Student: The target is a bacterial DUF86 domain-containing protein: MDNEVVLNKLESLRRCLNRIQSKTPESYELLANDYDLQDIIVLNLERAIQTCVDIALHIISTQEINVPDTMSKAFFALTNAGLLNQETAERMAKAVGFRNTAVHAYQELDWQIIYSIITLRLDDFKAFAKQMYDLMEQQQPDKP

The starting antibody Fv, numbered sequentially along each heavy (HC) and light (LC) chain, is: VH: QVQLQQPGTDLVKPGASVKLSCKASGYGLTNVLFHWVKQRPGQGLEWIGNINRRYIETNQNEKFKNKATLTVDKSSSTAYMHLSSLTSEDSAVYYCAITRGSKTYWGQGTTLTVSS VL: DIVMTQSQKFMSTSVGDRVSVTCKASQNVEKWLAWYQQKPGQSPKALIYSASKRYSGVPDRFTGSGSGTDFTLTISDVQSEDLTEYFCEQHITSRLTFGGGTKLEIK

Co-folded model of the target and the binder:
Amino acid sequence: MDNEVVLNKLESLRRCLNRIQSKTPESYELLANDYDLQDIIVLNLERAIQTCVDIALHIISTQEINVPDTMSKAFFALTNAGLLNQETAERMAKAVGFRNTAVHAYQELDWQIIYSIITLRLDDFKAFAKQMYDLMEQQQPDKP
Amino acid sequence: QVQLQQPGTDLVKPGASVKLSCKASGYGLTNVLFHWVKQRPGQGLEWIGNINRRYIETNQNEKFKNKATLTVDKSSSTAYMHLSSLTSEDSAVYYCAITRGSKTYWGQGTTLTVSS
Amino acid sequence: DIVMTQSQKFMSTSVGDRVSVTCKASQNVEKWLAWYQQKPGQSPKALIYSASKRYSGVPDRFTGSGSGTDFTLTISDVQSEDLTEYFCEQHITSRLTFGGGTKLEIK
């Protein structure tokens, strides 16, 4: 893997997650009634998901791993290679399902589901990020 | 390359337990899945489960969740499968295998005989 | 679970012939498909990974093809040592399932 590419993507992911957390309102009702807040959260959630897919695809491209047909399968490709645990792969694949819905049918978004993701499931993205960071560290030569 | 070493045979009595081992050697063993596969005489291959060496995460075929317990010793890259409450139905060859990337590497198998 | 089906349990062939063993998956497994050869009393020997790529040391008379749900192992110029059993296996989600096997027999 190219460590500079992975680090840049992990930092981008960190910024997206921080933005979501800083803009997460205290209740579902506040989210449902604020169009600007909705836009900020959906944009950063979509970016976070895409960044995770891009990290997975980068690792796949640098390893002897089958190229996946779909974005969600990228996480299972990493699990098959022993590089990501199964639970995190399953949760990340579900996150891709949300992104596909957001791209195709914005007004059909369920803001109750989005609120539950941003309040209860951001740790899934953090778990993915930690596993990718640990993998990158494992492959580095000696550090000063 | 990756090599998997399993004991060739084991003979045990009904009701006993056994711990089968699979020692991996070679390059690139930090991030592998250890799989266990059962094959009874004249039968096909049946997946028991796996364990991720790095994360110690297990996934099992529900059929075996109360029969087999999977562990791994990271320092020796040795996977273990504990089979409990043995019956004649457990007499089989038990293979270990490693998936790494898109490839799979197989051990020679341990022939387990459960007999009075 | 993803069911792997090898519809032919037995196939008759002759040395020098070309034979094709088929495998069908109940779901899209992309290219996460392997072929194994197993002789009586021996462990499975890996032939093909990623649907079409040969393992090192596997003769080029063994050819894998297909993706998704329909897969074929083709053996050209069958040798006497090839008259044994072949299994497909999928691992798209790291949970393995195997075909029931196809035994090649002398005609």

All structures and binding effects here are computed, not measured.

What does HC Y55R+T99G with LC S94F do?

Tutor: Computed binding drops sharply, leaving no reliable pose. Originally, HC Tyr55 lies against target Leu84, Asn85 and Gln131, HC Thr99 hydrogen-bonds to target Asn80's backbone, and LC Ser94 to target Asn80 and Gln86. Any of these replacements could be responsible.

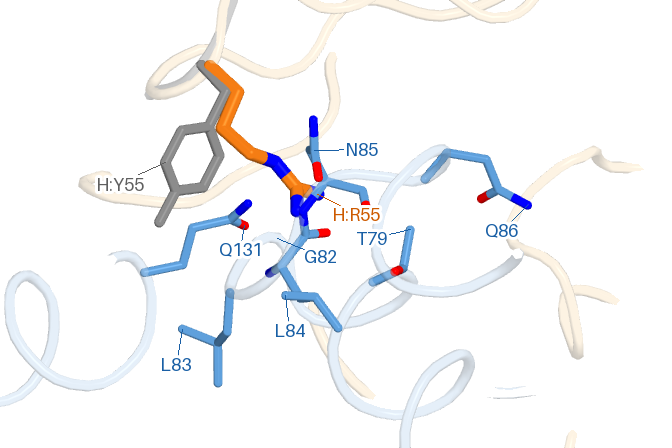
HC Y55R overlaid on the earlier pose near target Leu84, Asn85 and Gln131, with old side chain gray, new orange and target blue. In every panel, a dashed line is a polar contact in that particular model; the discussion ignores those that don't recur across predictions.

Student: And LC E30R+W32Q?

Tutor: This is expected to hurt badly, and the pose becomes uncertain. LC Glu30 sits beside target Lys73, which could repel arginine. LC Trp32 covers target Ile65, Asn66, Ala77 and Asn80, a patch glutamine probably cannot fill.

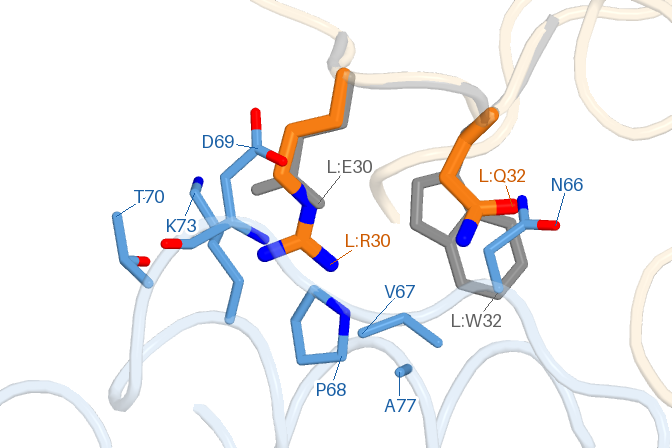
LC E30R+W32Q overlaid on the earlier pose near target Asn66, Lys73 and Ala77.

Student: What about HC T99S+G101M?

Tutor: Computed binding falls steeply, with no dependable placement. Serine keeps HC Thr99's hydroxyl but lacks its methyl, while methionine adds bulk where HC Gly101 skims target Glu64, Ile65, Asn80 and Ala81. The contacts don't single out a cause.

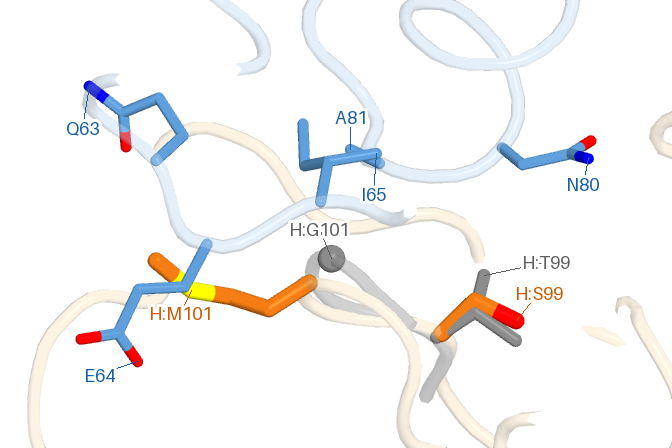
HC T99S+G101M near target Glu64, Asn80 and Ala81.

Student: How does HC Y55F with LC S50N+S94A fare?

Tutor: Computed binding goes up, making this the reference. HC Phe55 keeps tyrosine's packing, suggesting the hydroxyl is dispensable. LC Asn50 retains a hydrogen bond to target Asn66 and adds packing there. LC Ala94 gives up the bond to target Gln86. Elsewhere, HC Arg54 trades its bond to target Gln138 for a salt bridge with target Asp134, and HC Ser102 loses backbone bonds. No single mutation can take the credit.

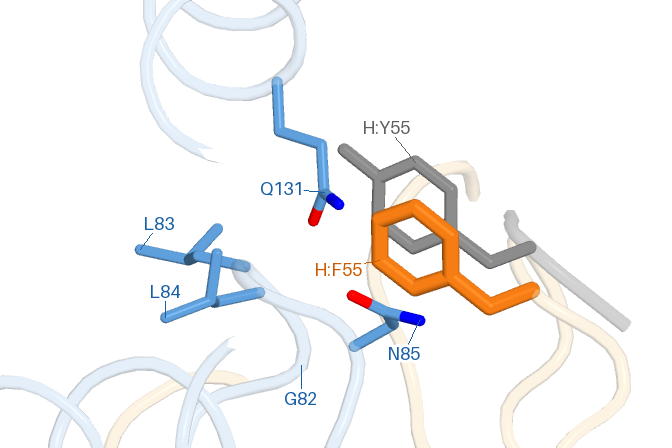
HC Y55F near target Leu84, Asn85 and Gln131.

Student: What happens with HC T104F and LC K31G?

Tutor: They are expected to help, and both join the reference. The contacts don't explain why: HC position 104 has no lasting target contact either way, and LC Gly31 only grazes target Asn66, where lysine's backbone made a hydrogen bond. HC Leu33 gains packing on target Gly82, but LC Asn28 and Ala94 lose bonds.

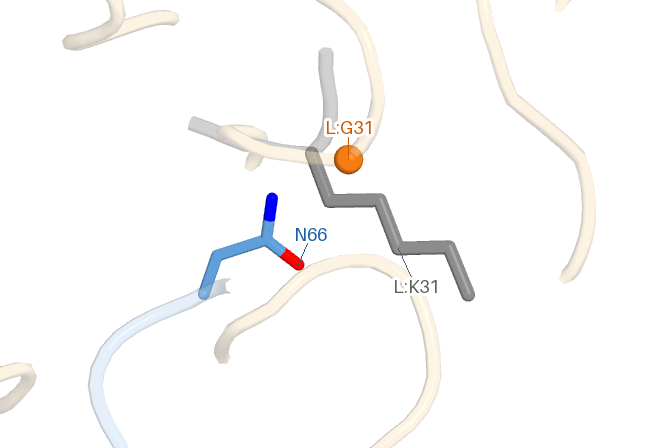
LC K31G beside target Asn66.

Student: And HC E57K with LC G31A+Y49D?

Tutor: Computed binding goes far down, and no trustworthy pose emerges. HC Glu57 hydrogen-bonds to target Asn85 and the backbone of target Gln86 and Glu87; lysine cannot accept such bonds. LC Asp49 could repel target Glu64, the tyrosine's bonding partner. LC Ala31 adds a methyl near target Asn66, with unclear effect.

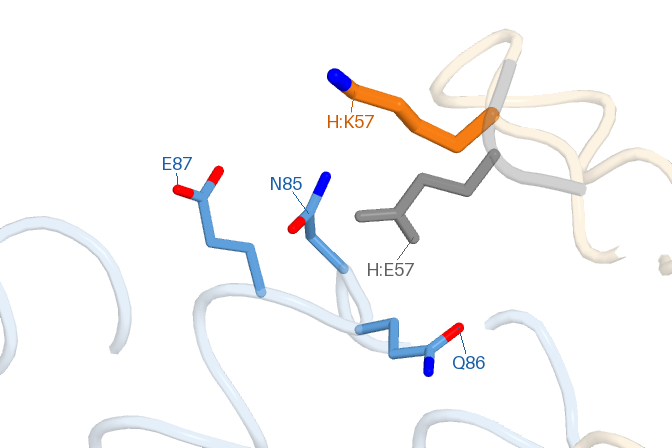
HC E57K near target Asn85, Gln86 and Glu87.

Student: What about HC F55M+E57L?

Tutor: Expect it to hurt greatly; the placement is unreliable. Methionine replaces the flat ring against target Leu84 with a flexible chain, and leucine cannot reproduce HC Glu57's side-chain hydrogen bonds. Either loss might unsettle CDR-H2.

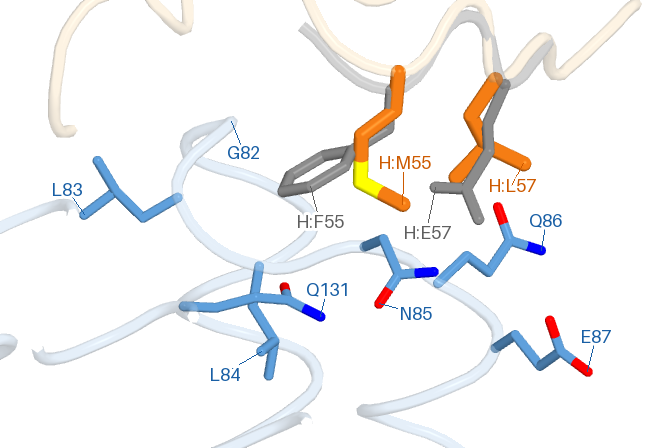
HC F55M+E57L overlaid on the earlier pose near target Leu84, Asn85 and Gln86.

Student: How about HC L33Q+N52T+K103N?

Tutor: Computed binding plunges, without a credible pose. HC Leu33 rests on target Asn80 and Gly82, where glutamine might bury unsatisfied polar atoms. HC Asn52 and Lys103 only brush target Gly82 and Glu64, respectively, so their roles are less clear.

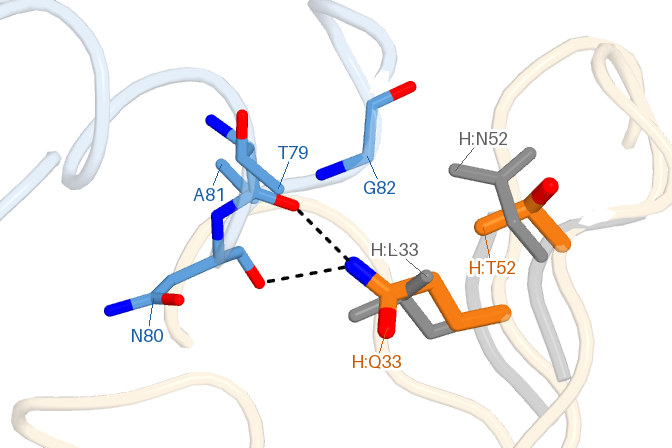
HC L33Q+N52T near target Asn80 and Gly82.

Student: What does HC G101Q+S102Y do?

Tutor: It is expected to hurt considerably. HC Ser102 bonds to target Glu64's backbone and touches target Ile65. Tyrosine instead bonds to target Ala77's backbone and spreads over target Gln63, Ile65 and Ala81. HC Gln101 finds no stable partner, and LC Trp32 leaves target Asn66. The added contacts may come at the cost of loop fit.

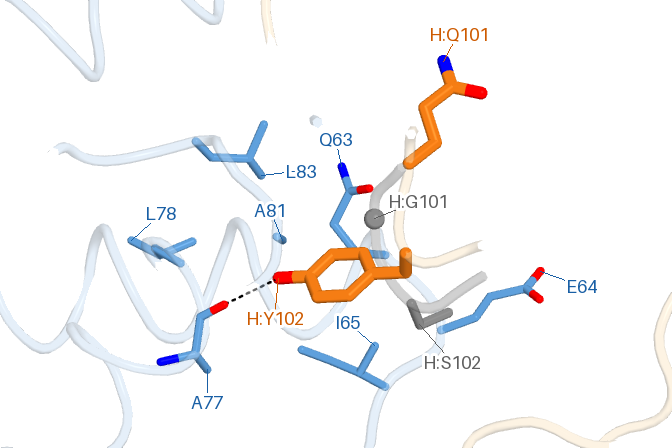
HC G101Q+S102Y near target Gln63, Ile65 and Ala81.

Student: And HC V32L with LC I92V?

Tutor: Computed binding goes down. LC Ile92's backbone bonds to target Asn80, which valine hardly reaches, and HC position 32 makes no consistent contact before or after. New interactions, HC Asn52 with target Gly82 and HC Lys103 with target Glu64, apparently don't compensate.

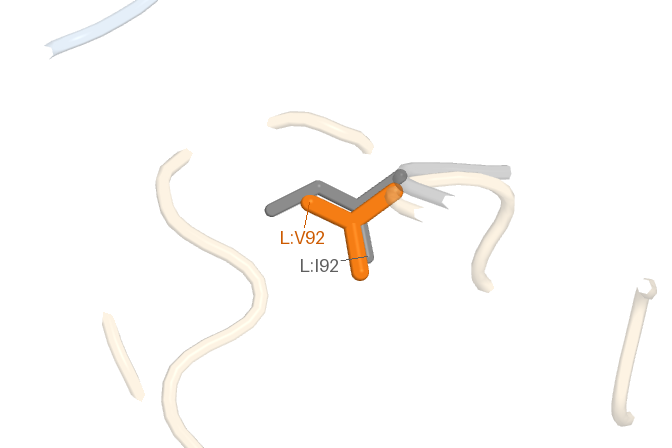
LC I92V, with no target residue close enough to draw.

Student: What about HC N52V with LC E30D?

Tutor: A large drop in computed binding follows, with an uncertain pose. LC Glu30 bonds to target Asp69's backbone and forms a salt bridge with target Lys73. Aspartate keeps the charge but may fall short. Valine also removes HC Asn52's amide near target Gly82, so the cause stays open.

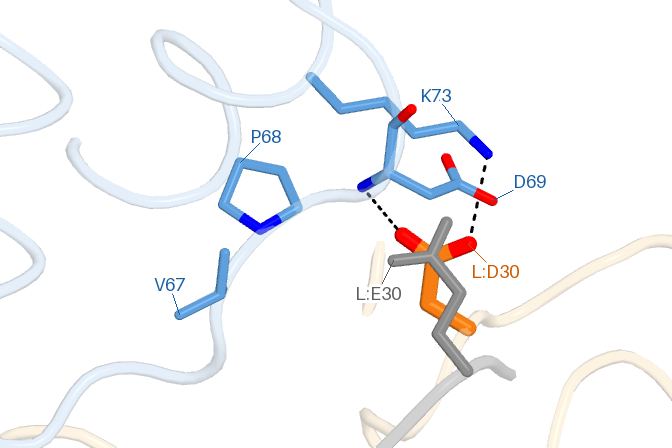
LC E30D near target Asp69 and Lys73.

Student: And HC N59L with LC W32K?

Tutor: These are expected to hurt severely, and no convincing pose remains. Leucine cannot make HC Asn59's hydrogen bond to target Gln86. Lysine replaces LC Trp32's broad ring with a charged chain, probably a poor match for target Ile65 and Ala77.

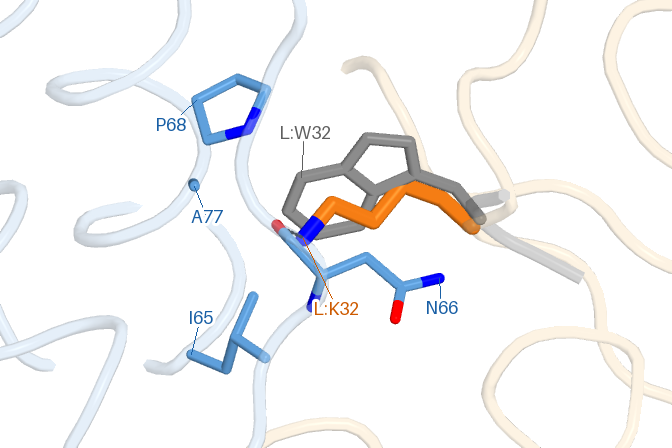
LC W32K near target Ile65, Asn66 and Ala77.

Student: How does HC G101F with LC W32F fare?

Tutor: Computed binding rises, so this variant becomes the reference. Where HC Gly101 skimmed target Ile65 and Ala81, phenylalanine settles against target Gln63 and Leu83. LC Phe32 keeps target Asn66 and Ala77, exchanging target Ile65 for Pro68. HC Tyr27 also reaches target Pro144. Ring shape may matter, since the variants with methionine or glutamine at HC 101 fare poorly, but none isolates that position.

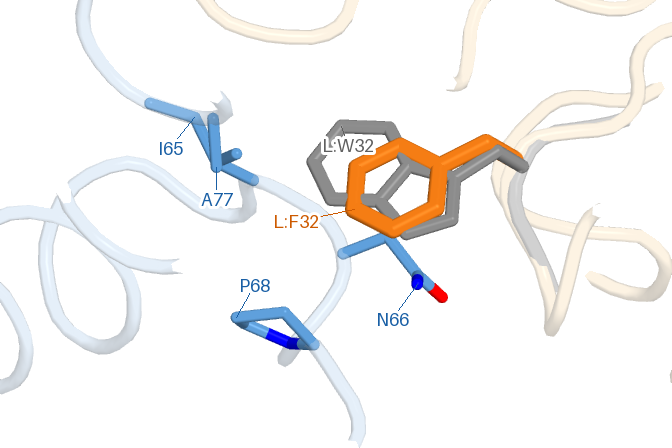
LC W32F near target Asn66, Pro68 and Ala77.

Student: What about HC T30Y with LC E30N+Y49K?

Tutor: Computed binding declines steeply. LC Lys49 turns the hydrogen bond with target Glu64 into a salt bridge, but LC Asn30, though bonding to target Asn66 and Asp69, loses the bridge to target Lys73. HC Tyr30 touches target Gln138 as threonine does, while HC Asn31 loses its bond there and HC Tyr27 leaves target Pro144. These losses may outweigh the gains.

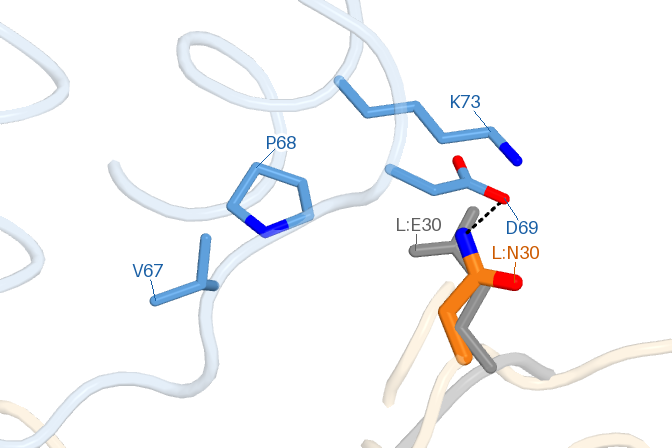
LC E30N near target Asp69 and Lys73.

Student: And HC Y27W+F55T?

Tutor: The pair is expected to hurt a lot. HC position 27 shifts from target Lys143 and Pro144 to Asp142. HC Thr55 touches only target Asn85, probably being too small to cover target Leu84 and Gln131. Nearby, HC Arg54 swaps its salt bridge for a bond to target Leu83's backbone, and HC Glu57 loses its bond to target Asn85.

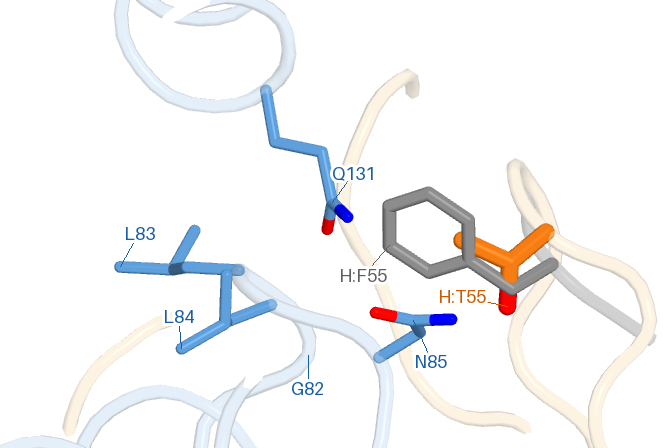
HC F55T near target Leu84, Asn85 and Gln131.

Student: What does HC T99G with LC E30K+F32V do?

Tutor: Computed binding falls a long way, and the pose is doubtful. Glycine removes the HC Thr99 side chain resting on target Ala81. LC Lys30 could repel target Lys73, and LC Val32 probably cannot span target Asn66, Pro68 and Ala77 as the ring does.

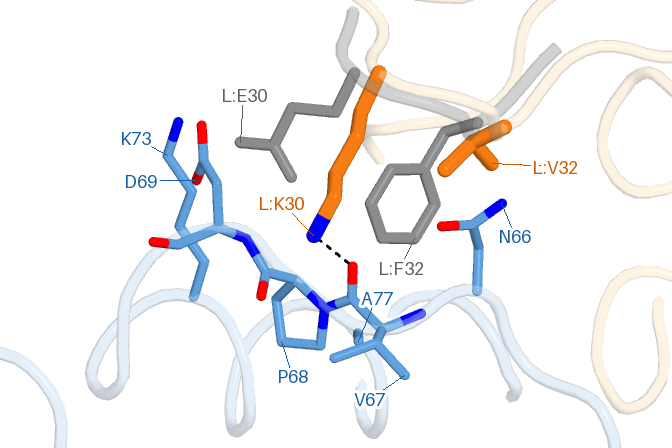
LC E30K+F32V near target Pro68, Lys73 and Ala77.

Student: And HC L33F+S102L?

Tutor: It is expected to hurt substantially. HC Phe33 keeps leucine's contacts with target Asn80 and Gly82. HC Leu102 adds packing on target Asn80 and Ala81 but loses serine's bond to target Glu64. HC Tyr27, Glu57 and Thr99 also lose contacts, suggesting the extra bulk shifts the fit.

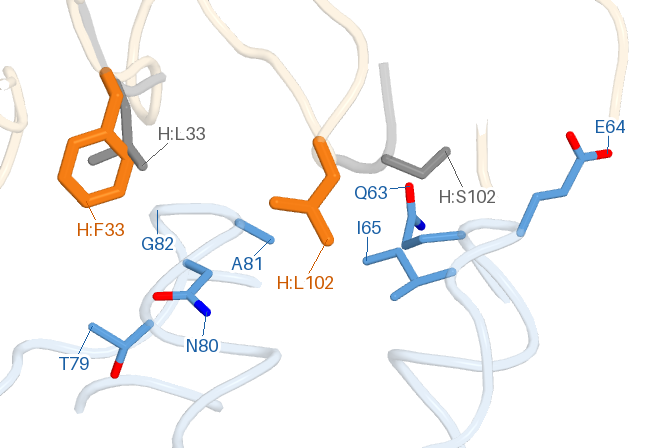
HC L33F+S102L near target Glu64, Asn80 and Gly82.

Student: Which design is best overall?

Tutor: The one carrying HC Y55F+G101F+T104F and LC K31G+W32F+S50N+S94A. Its predicted binding is far above the start's, with a confidently modelled interface: VH: QVQLQQPGTDLVKPGASVKLSCKASGYGLTNVLFHWVKQRPGQGLEWIGNINRRFIETNQNEKFKNKATLTVDKSSSTAYMHLSSLTSEDSAVYYCAITRFSKFYWGQGTTLTVSS VL: DIVMTQSQKFMSTSVGDRVSVTCKASQNVEGFLAWYQQKPGQSPKALIYNASKRYSGVPDRFTGSGSGTDFTLTISDVQSEDLTEYFCEQHITARLTFGGGTKLEIK

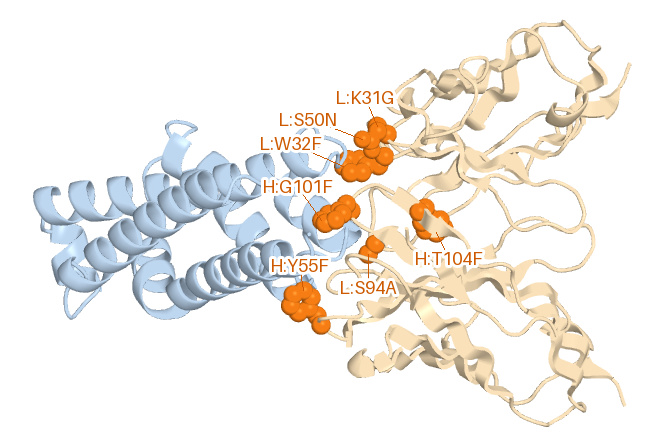
The final complex, with target pale blue, binder pale orange and side chains differing from the start as orange spheres.

Student: So what does this target want from a binder?

Tutor: The predictions favor aromatic rings at HC 55 against target Leu84 and Gln131, HC 101 against target Gln63 and Leu83, and LC 32 against target Pro68 and Ala77. Between them, they favor the modestly sized HC Leu33, Thr99 and Ser102, with LC Ile92's backbone bonding to target Asn80.

The favored polar partners are LC Glu30 for target Lys73, HC Arg54 for target Asp134, HC Glu57 and Asn59 for target Asn85 and Gln86, and LC Tyr49 and Asn50 for target Glu64 and Asn66.

Since every variant combines mutations, the individual lessons are inferences. Still, the predictions argue against non-aromatic residues at HC 55 or LC 32, replacing the glutamates at HC 57 or LC 30, shrinking HC Thr99, and enlarging HC Ser102.